The starting design is a 67-residue minibinder that sits against a bacterial pseudouridine synthase, an RNA-modifying enzyme. Its first and third strands form backbone hydrogen bonds with target loops, while the junction between its two helices rests against a target helix. All structures here are computed models, and the binding outcomes are predictions drawn from them, not measurements.

Target sequence: MWPIPSSPWASSSWLCPGHARRHPTPRPLPLKRLPPGASAPSRSRRLLSDLRSFVVDEEAEHSRLDVFLQGVCDDLSRSRIQGLIGTAAVRVGGASRKVSYRVRLGDCVEVDVPEAVPLQAVAQDLPLTILHEDADLLVIDKAAGMTVHPAPGSPDGTLVNALLHHCSDLSGVNGVLRPGIVHRLDRDTTGLLMVAKNDHAHRHLAAQLEARTVERRYMALVWGTVREAGVIDAALNRNPKDRLKMAVVRRGGRRAVTHYEPQEELAGFLTRIALRLETGRTHQIRVHALHMGHPVFGDPVYGGRSQVNGIEPKLRPAAQGLLDDLQRQALHAATLGFVHPSTGEQMRFSSDLPADMEQTLSAARELGSG

Starting binder: MDYDENAPMWILMYDDGVVFILVRRRTADGEEVTDFLELVLEFAEAAFDPDALREAFFEWLRRLRRR

Folding the sequences together gives this model.
């Protein structure tokens, strides 16, 4: 059972309201990117493209082709769509049509969207903290500031770039080793990740994540006082006002469940909490912490840097001082437990708080002692 | 784009259903490069299977070349 795709390109094809409800089956289309190097030599090799398919329903019938496509492809401008129609990248029932063609009920509209130049992943000799390595897997303690994989805005300097360098001897000679990353942490979240080094390990670890038998425990500092353990069961989706953020939603979201337990009240305005995930949605802990009224301390996106004026005035200088010394969310993936894919041994790893969180925690404790 | 069907491939799968692959190829000049691609899947009903993902990628490439 796979998670539903959430990429901008794939989401456009599957998330078109009202147009897909008669045909809920996902379209069989991979999203792809071509590397920069591929553009140089071959005219007989096409760029990888995003092929999308839509079926016209009663509400869309008689719309202009370009208006119809704008309605189902919210990531494309009308000008871009008109260009695609003009280059025969759009077909209706297998034939090219004019921009002004009026769609008919049941028309199958296919759009071939040429990709932007894709990212090339290069091996980079970047520092990695490896807690465990064997023939089947790695366990890594990720630093803040490292994104897991290349993306716009972080085209290199990622964990993938470091692993390509580290694993180059293992992946090249025999063609047998196929490393895989089965889960991720946010760029500025620190802590434990596991990486498969072969297909057997990858399949086995992915199955454990799907079965929810992997132990993933986090440590965070949150604003305010949290006195009782609890569960946040609140579905998440993209924030409708800011698509770079996630939000709790009442409808149409993905199930998200976070268990938490207070560990230590600090300085009258912070709590150190332990968290355990049933699910691992994008930004989940950070959004759930905000939702329960206790944002993660230092979080620049989800309210973690804007709470100072809401605490007792006498505490505000101390709180601002702690914030000045922490430039990210105080969130750390502290424990990782799983069954070894080959030996069957139950494995468990721990990671101490990174220096910045430890300094914040120590300073907060000193405030409480005086 | 001319991949050896036995080329080394890395697969990244996340809880939110996004799958990326890294796949090696050799350019016409003999250089090895690694392409980073996002793969949109219709394997929501199937268990994760690296060999099935690999085959889906090459089937998609074969279809692309025919168009």
């Amino acid at each position: 059972m796979w998670p539903i795709p959430s990429s901008p390109w794939a989401s456009s094809s599957w998330l078109c309201p009202g147009h897909a409800r008669r045909h809920p089956t996902p379209r069989p289309l991979p999203l792809k990117r071509l590397p920069p190097g591929a553009s140089a030599p071959s005219r007989s090799r096409r760029l990888l493209s995003d092929l999308r398919s839509f079926v016209v329903d009663e509400e869309a019938e008689h719309s202009r082709l370009d208006v119809f496509l704008q309605g189902v492809c919210d990531d494309l401008s009308r000008s871009r769509i008109q260009g695609l129609i003009g280059t025969a990248a759009v077909r209706v029932g297998g034939a090219s049509r004019k921009v002004s063609y009026r769609v008919r009920l049941g028309d199958c509209v296919e759009v071939d969207v040429p990709e932007a130049v894709p990212l090339q992943a290069v091996a980079q000799d970047l520092p990695l903290t490896i807690l465990h390595e064997d023939a089947d897997l790695l366990v890594i303690d990720k630093a803040a500031g490292m994104t897991v994989h290349p993306a716009p805005g972080s085209p290199d300097g990622t964990l993938v770039n470091a692993l390509l360098h580290h694993c180059s001897d293992l992946s090249g000679v025999n063609g047998v080793l196929r490393p895989g990353i089965v889960h991720r942490l946010d760029r500025d979240t620190t802590g434990l990740l596991m990486v498969a080094k072969n297909d057997h390990a990858h399949r086995h670890l992915a199955a454990q994540l799907e079965a929810r038998t992997v132990e993933r425990r986090y440590m965070a500092l949150v604003w305010g006082t949290v006195r009782e353990a609890g569960v946040i069961d609140a579905a998440l989706n993209r924030n409708p006002k800011d698509r770079l953020k996630m939000a709790v939603v009442r409808r149409g979201g993905r199930r998200a469940v976070t268990h938490y337990e207070p560990q230590e009240e600090l300085a009258g305005f912070l709590t150190r909490i332990a968290l355990r995930l049933e699910t691992g949605r994008t930004h989940q802990i950070r959004v759930h912490a905000l939702h329960m009224g206790h944002p993660v301390f230092g979080d620049p996106v989800y309210g973690g840097r804007s709470q100072v004026n809401g605490i007792e005035p006498k505490l505000r200088p101390a709180a601002q001082g702690l914030l000045d010394d922490l430039q990210r969310q105080a969130l750390h993936a502290a424990t990782l437990g799983f069954v070894h894919p080959s030996t069957g041994e139950q494995m468990r790893f721990s990671s101490d708080l990174p220096a910045d969180m430890e300094q914040t925690l120590s300073a907060a404790r000193e405030l409480g002692s005086g | 784009m001319d991949y050896d069907e036995n080329a080394p491939m890395w697969i990244l799968m996340y809880d939110d259903g996004v799958v990326f692959i890294l796949v090696r190829r050799r350019t016409a000049d003999g250089e090895e490069v690694t392409d980073f691609l996002e793969l949109v899947l219709e394997f929501a009903e199937a268990a994760f299977d690296p060999d099935a993902l690999r085959e889906a990628f090459f089937e998609w490439l074969r279809r692309l070349r025919r168009r």

Each variant carries a mutation in the binder and is compared with the running best, initially the starting design.

Problem: What would you expect if Trp10→Ser were applied to the binder?

Solution: Expect weaker binding. On the first strand, Trp10 lies against the target's Leu163, Leu164 and Pro179. With serine, the binder cannot be placed reliably, probably because such a small, polar side chain leaves this hydrophobic patch uncovered.

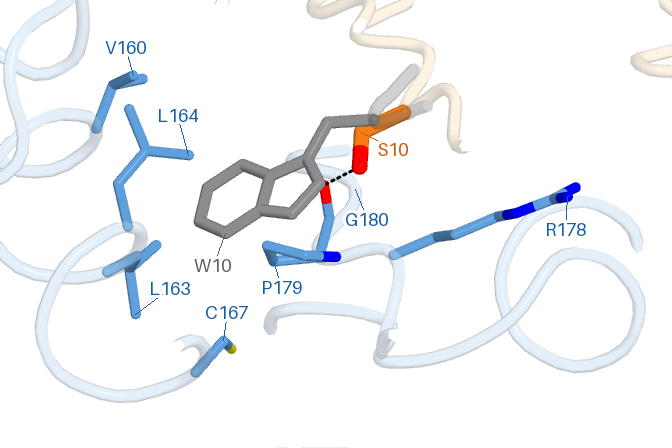
Trp10→Ser, with the old side chain gray, the new one orange, and target residues including Leu163, Leu164 and Pro179 blue. These views use one predicted model apiece and draw its polar contacts as dashes; the discussion ignores those that don't recur across predictions.

Problem: Does Leu22→Glu undermine what the running best already does well?

Solution: Yes, predicted binding is far weaker. Leu22, on the second strand, touches the target's Val160, and the variant has no dependable placement. Burying a carboxylate beside valine would strip away its water without supplying a charged partner.

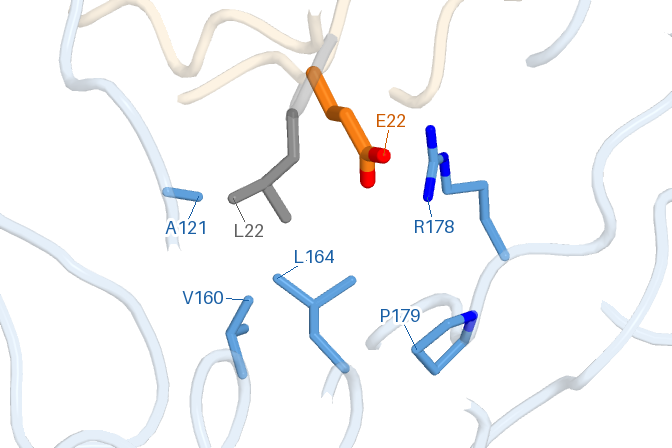
Leu22→Glu near target Val160, Leu164 and Pro179.

Problem: Is the Pro50→Ser variant a gain or a loss for binding?

Solution: A large predicted loss. Pro50 begins the second helix and rests against the target's Asp199 and Arg203. Serine leaves the docking uncertain. Proline may matter both as a contact surface and as a rigid start to the helix.

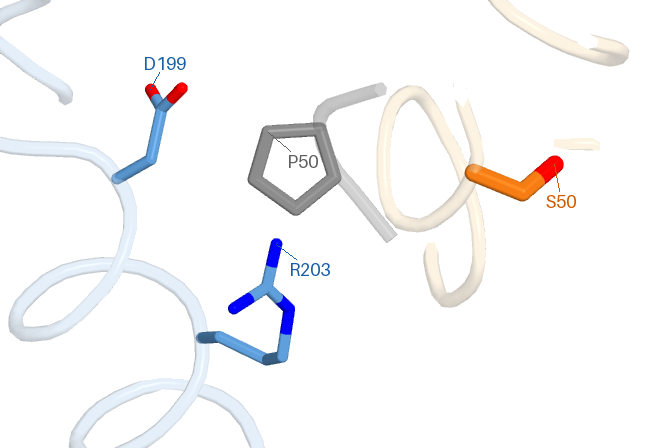
Pro50→Ser laid onto the earlier design's pose, with target Asp199 and Arg203.

Problem: Does Tyr14→Asp cost us anything in binding?

Solution: Yes, predicted binding drops. Tyr14, on the first strand, hydrogen-bonds to the target's His149 and nestles among His149, His183 and Arg184. No convincing complex emerges with aspartate. Its charge might suit arginine, but it probably lacks the reach and broad face of the ring.

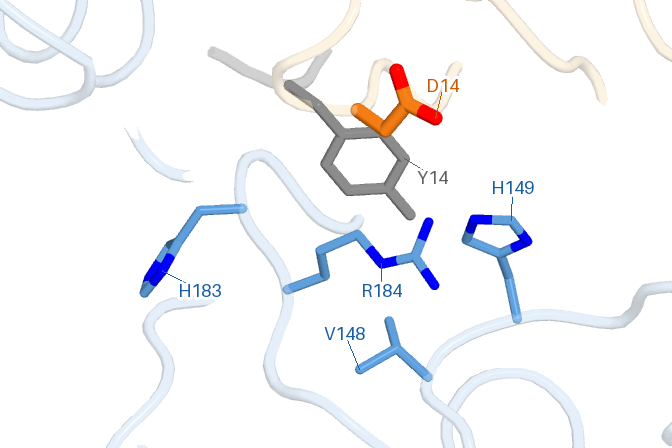
Tyr14→Asp among target His149, His183 and Arg184.

Problem: Is Trp10→Tyr likely to strengthen binding?

Solution: No, it is predicted to weaken it. Tyrosine keeps an aromatic ring at the position facing the target's Leu163, Leu164 and Pro179, yet the binder's placement is again unsure. Together with the serine result, this suggests that the patch prefers tryptophan's larger nonpolar surface.

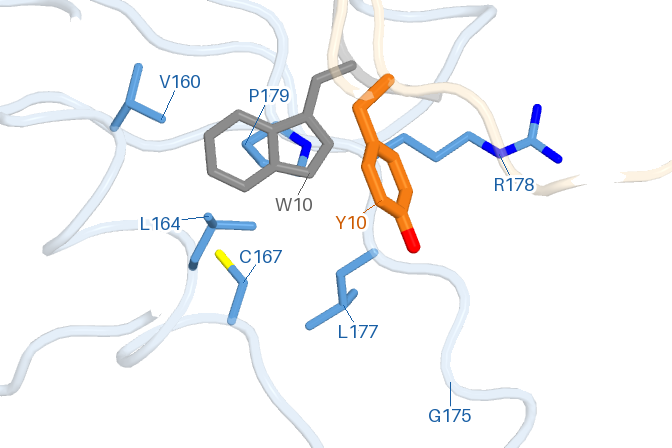
Trp10→Tyr near target Val160, Leu164 and Pro179.

Problem: What would you expect from Arg25→Leu?

Solution: Expect much weaker binding. Arg25, on the second strand, has no consistent contact with the target, and the variant cannot be docked with confidence. The contacts do not explain this loss, though arginine may support the binder's own fold.

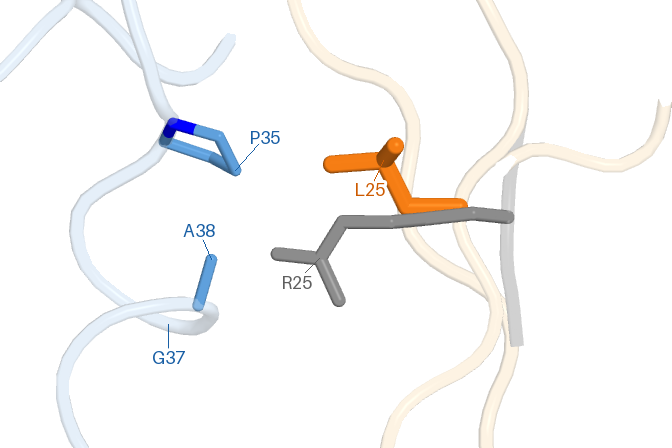
Arg25→Leu laid onto the earlier design's pose, with target Pro35, Gly37 and Ala38.

Problem: Does Glu45→Trp undermine the running best?

Solution: No, it keeps pace in the predictions. Glu45, in the first helix, has no regular partner on the target. Tryptophan reaches the target's Ala206, Leu209 and Glu210 as the binder shifts, but the added contact brings no clear benefit, so glutamate stays.

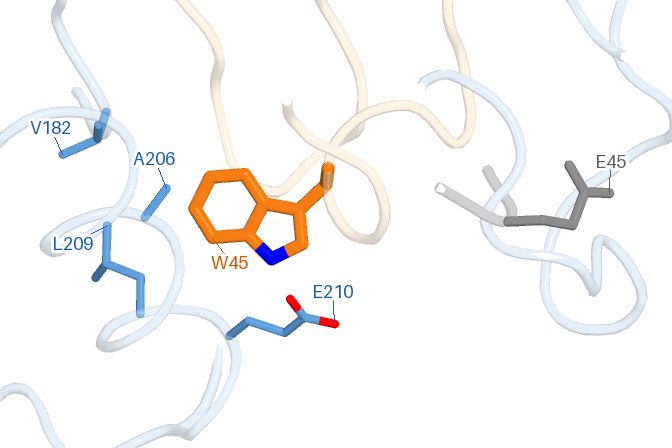
Glu45→Trp with the old binder laid onto the new pose, beside target Ala206, Leu209 and Glu210.

Problem: Would you call Phe36→His a gain or a loss?

Solution: A loss, as modelled. On the third strand, Phe36 pairs its backbone with the target's Leu119 and lies against Leu119, His149 and Pro150. Histidine gives no trustworthy arrangement. It could make the same backbone bond, so its smaller, more polar ring is the likely problem.

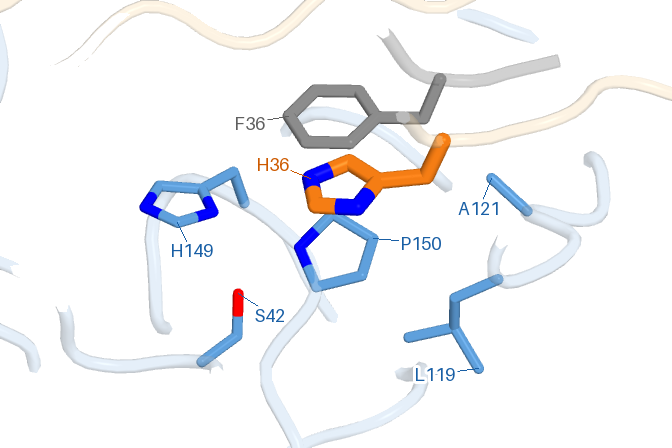
Phe36→His beside target Leu119, His149 and Pro150.

Problem: Does Val18→Glu cost us anything in binding?

Solution: No, it gains predicted binding and becomes the running best. Val18, on the second strand, makes no lasting target contact, whereas glutamate forms a salt bridge with the target's Arg184 and touches its Pro5. That charge pairing plausibly drives the gain, although the binder also moves. Its Met13 and Glu45 pick up target His202 and Thr25, respectively, while its Asp15 and Phe48 stop resting against target Gly280 and His202.

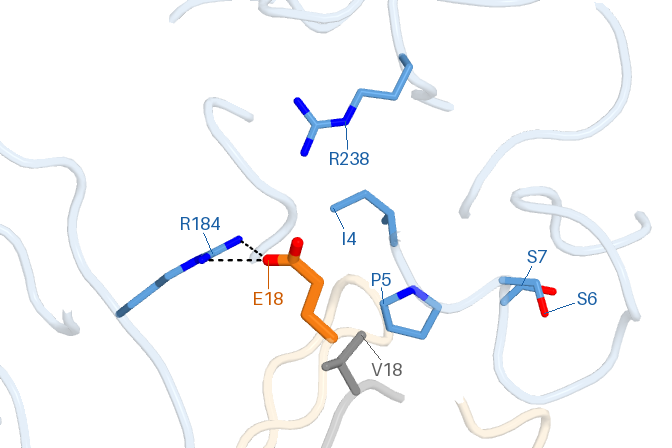
Val18→Glu with target residues including Pro5 and Arg184.

Problem: Is Leu64→Tyr likely to strengthen binding?

Solution: No, it is predicted to be about neutral and is not kept. Neither side chain holds a target contact from this spot on the second helix. A shift trades contacts elsewhere: binder Phe48 replaces Met13 against target His202, binder Arg54 engages target Arg178 and Asp199, and binder Glu45 leaves target Thr25. These changes may simply cancel.

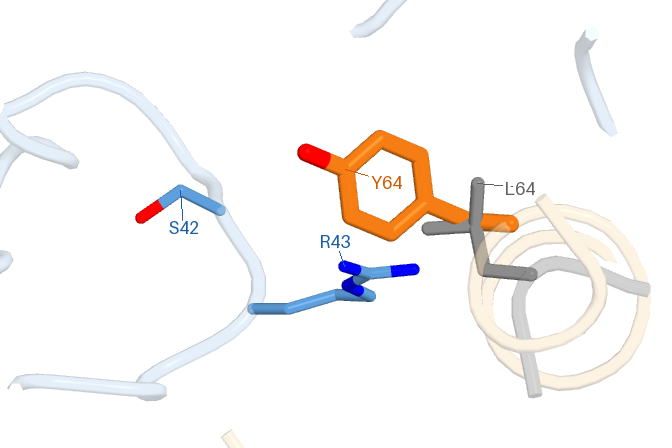
Leu64→Tyr with the old binder laid onto the new pose, showing target Ser42 and Arg43.

Problem: What would you expect if Thr34→Val were applied?

Solution: Expect far weaker binding. Thr34, on the third strand, shares a backbone hydrogen bond with the target's Ala121, and the variant finds no well-defined seat. Valine has nearly the same shape and could make that bond too, so the contact alone is no explanation. Perhaps threonine's hydroxyl helps keep the strand positioned or hydrated.

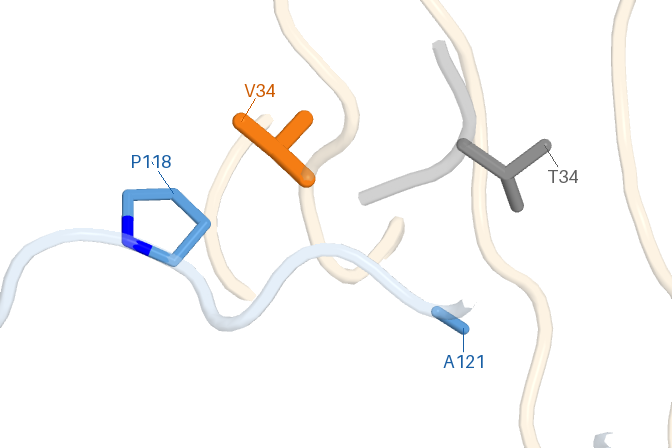
Thr34→Val laid onto the earlier design's pose, with target Pro118 and Ala121.

Problem: Does Leu12→Lys undermine what the running best does well?

Solution: Yes, modelled binding weakens. Leu12, on the first strand, touches the target's His149 and Ile181, while lysine keeps only Ile181. As the binder shifts, its Phe36 stops leaning on target Leu119 and its Glu45 loses target Thr25. A flexible, charged chain seems to fill this space less well than branched leucine.

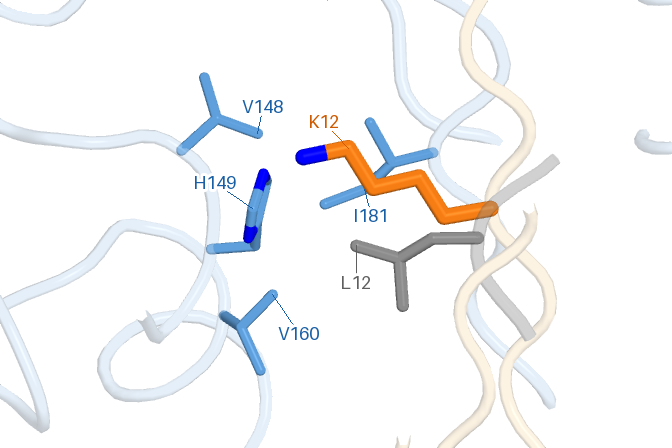
Leu12→Lys among target His149, Val160 and Ile181.

Problem: Is the Phe48→Lys variant a gain or a loss?

Solution: A predicted gain, and it joins Glu18 in the running best. Phe48, in the first helix, now lies against the target's Ala206 and Glu210. Lysine replaces these contacts with a salt bridge to Glu210, while the binder shifts and its Glu45 leaves target Thr25. A positive charge appears to suit this acidic spot better than a nonpolar ring.

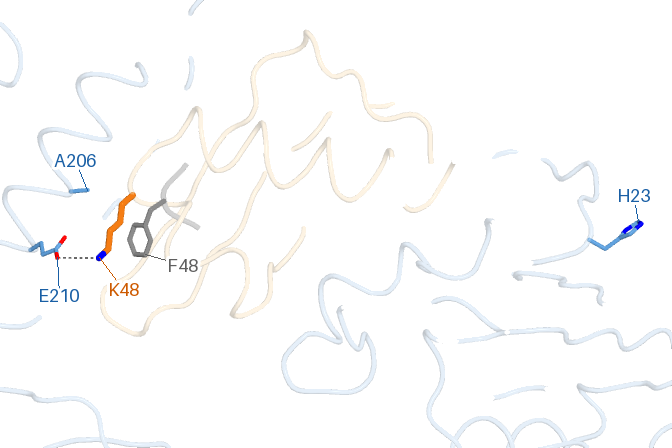
Phe48→Lys beside target Ala206 and Glu210.

Problem: Does Arg54→Trp cost us anything in binding?

Solution: Yes, some predicted binding is lost. Arg54, in the second helix, lies against the target's Arg178 despite their like charges, and tryptophan only grazes it. In the shifted complex, binder Asp51 gains a salt bridge to that arginine, and binder Asp15 switches its salt bridge from target Arg281 to Arg216. The lost packing or the rearrangement may outweigh any relief from repulsion.

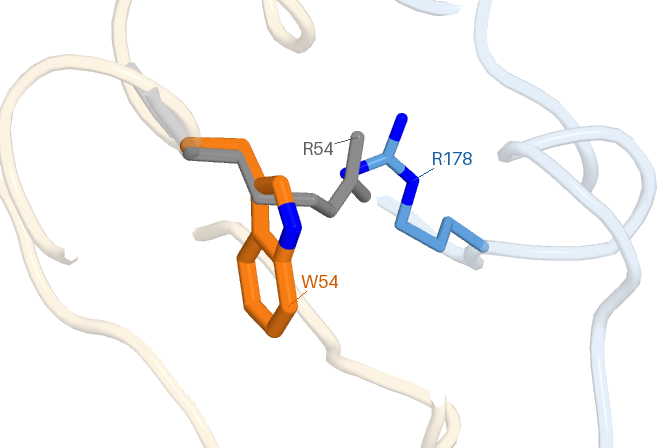
Arg54→Trp with the old binder laid onto the new pose, beside target Arg178.

Problem: Is Val40→Pro likely to strengthen binding?

Solution: Yes, it is predicted to, and the mutation is kept. Val40 sits in the loop before the first helix and touches the target's Trp9. With proline, the binder shifts and this position just brushes the target's Asp75. So faint a contact hardly explains the gain. Proline may instead stiffen the loop in a useful shape.

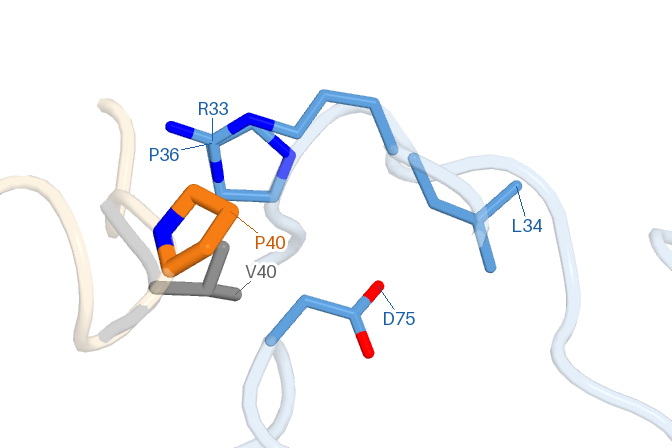
Val40→Pro with the old binder laid onto the new pose, showing target Arg33, Leu34, Pro36 and Asp75.

The best design overall is Val18→Glu + Val40→Pro + Phe48→Lys. It is predicted to bind far better than the start, and its interface is modelled with confidence.

Final binder: MDYDENAPMWILMYDDGEVFILVRRRTADGEEVTDFLELPLEFAEAAKDPDALREAFFEWLRRLRRR

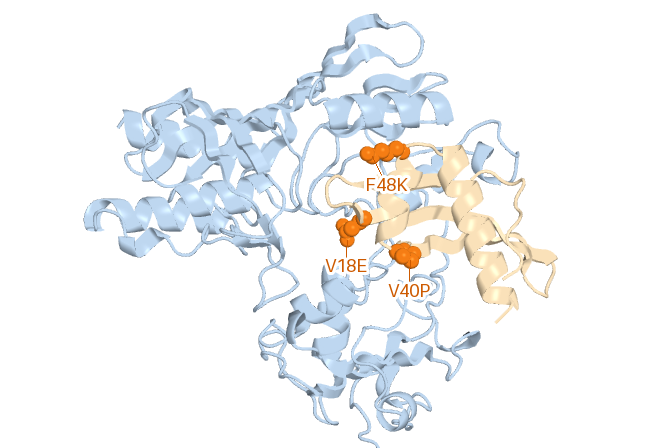
The final complex, with the target pale blue, the binder pale orange, and side chains that differ from the start as orange spheres.

So what does this target want? The predictions favor a binder whose strands pair with its loops: binder Ile11 and Met13 along target Pro179 and Ile181, and binder Thr34 and Phe36 along target Ala121 and Leu119. Around these backbone bonds, they favor sizeable hydrophobic or aromatic side chains. The binder's Trp10 and Leu22 cover the patch around target Val160, while its Leu12, Tyr14 and Phe36 surround target His149.

Beyond that core, the models reward complementary charge, with binder Glu18 facing target Arg184 and binder Lys48 facing target Glu210. They also prefer proline at binder positions 40 and 50, possibly for its rigidity.

The predictions argue against making the binder's core side chains smaller or charged, and show no clear benefit from larger aromatics at its positions 45 and 64. They also favor keeping its Arg25, Thr34 and Arg54. A side chain that looks idle, interchangeable or repulsive in a model can still be costly to replace.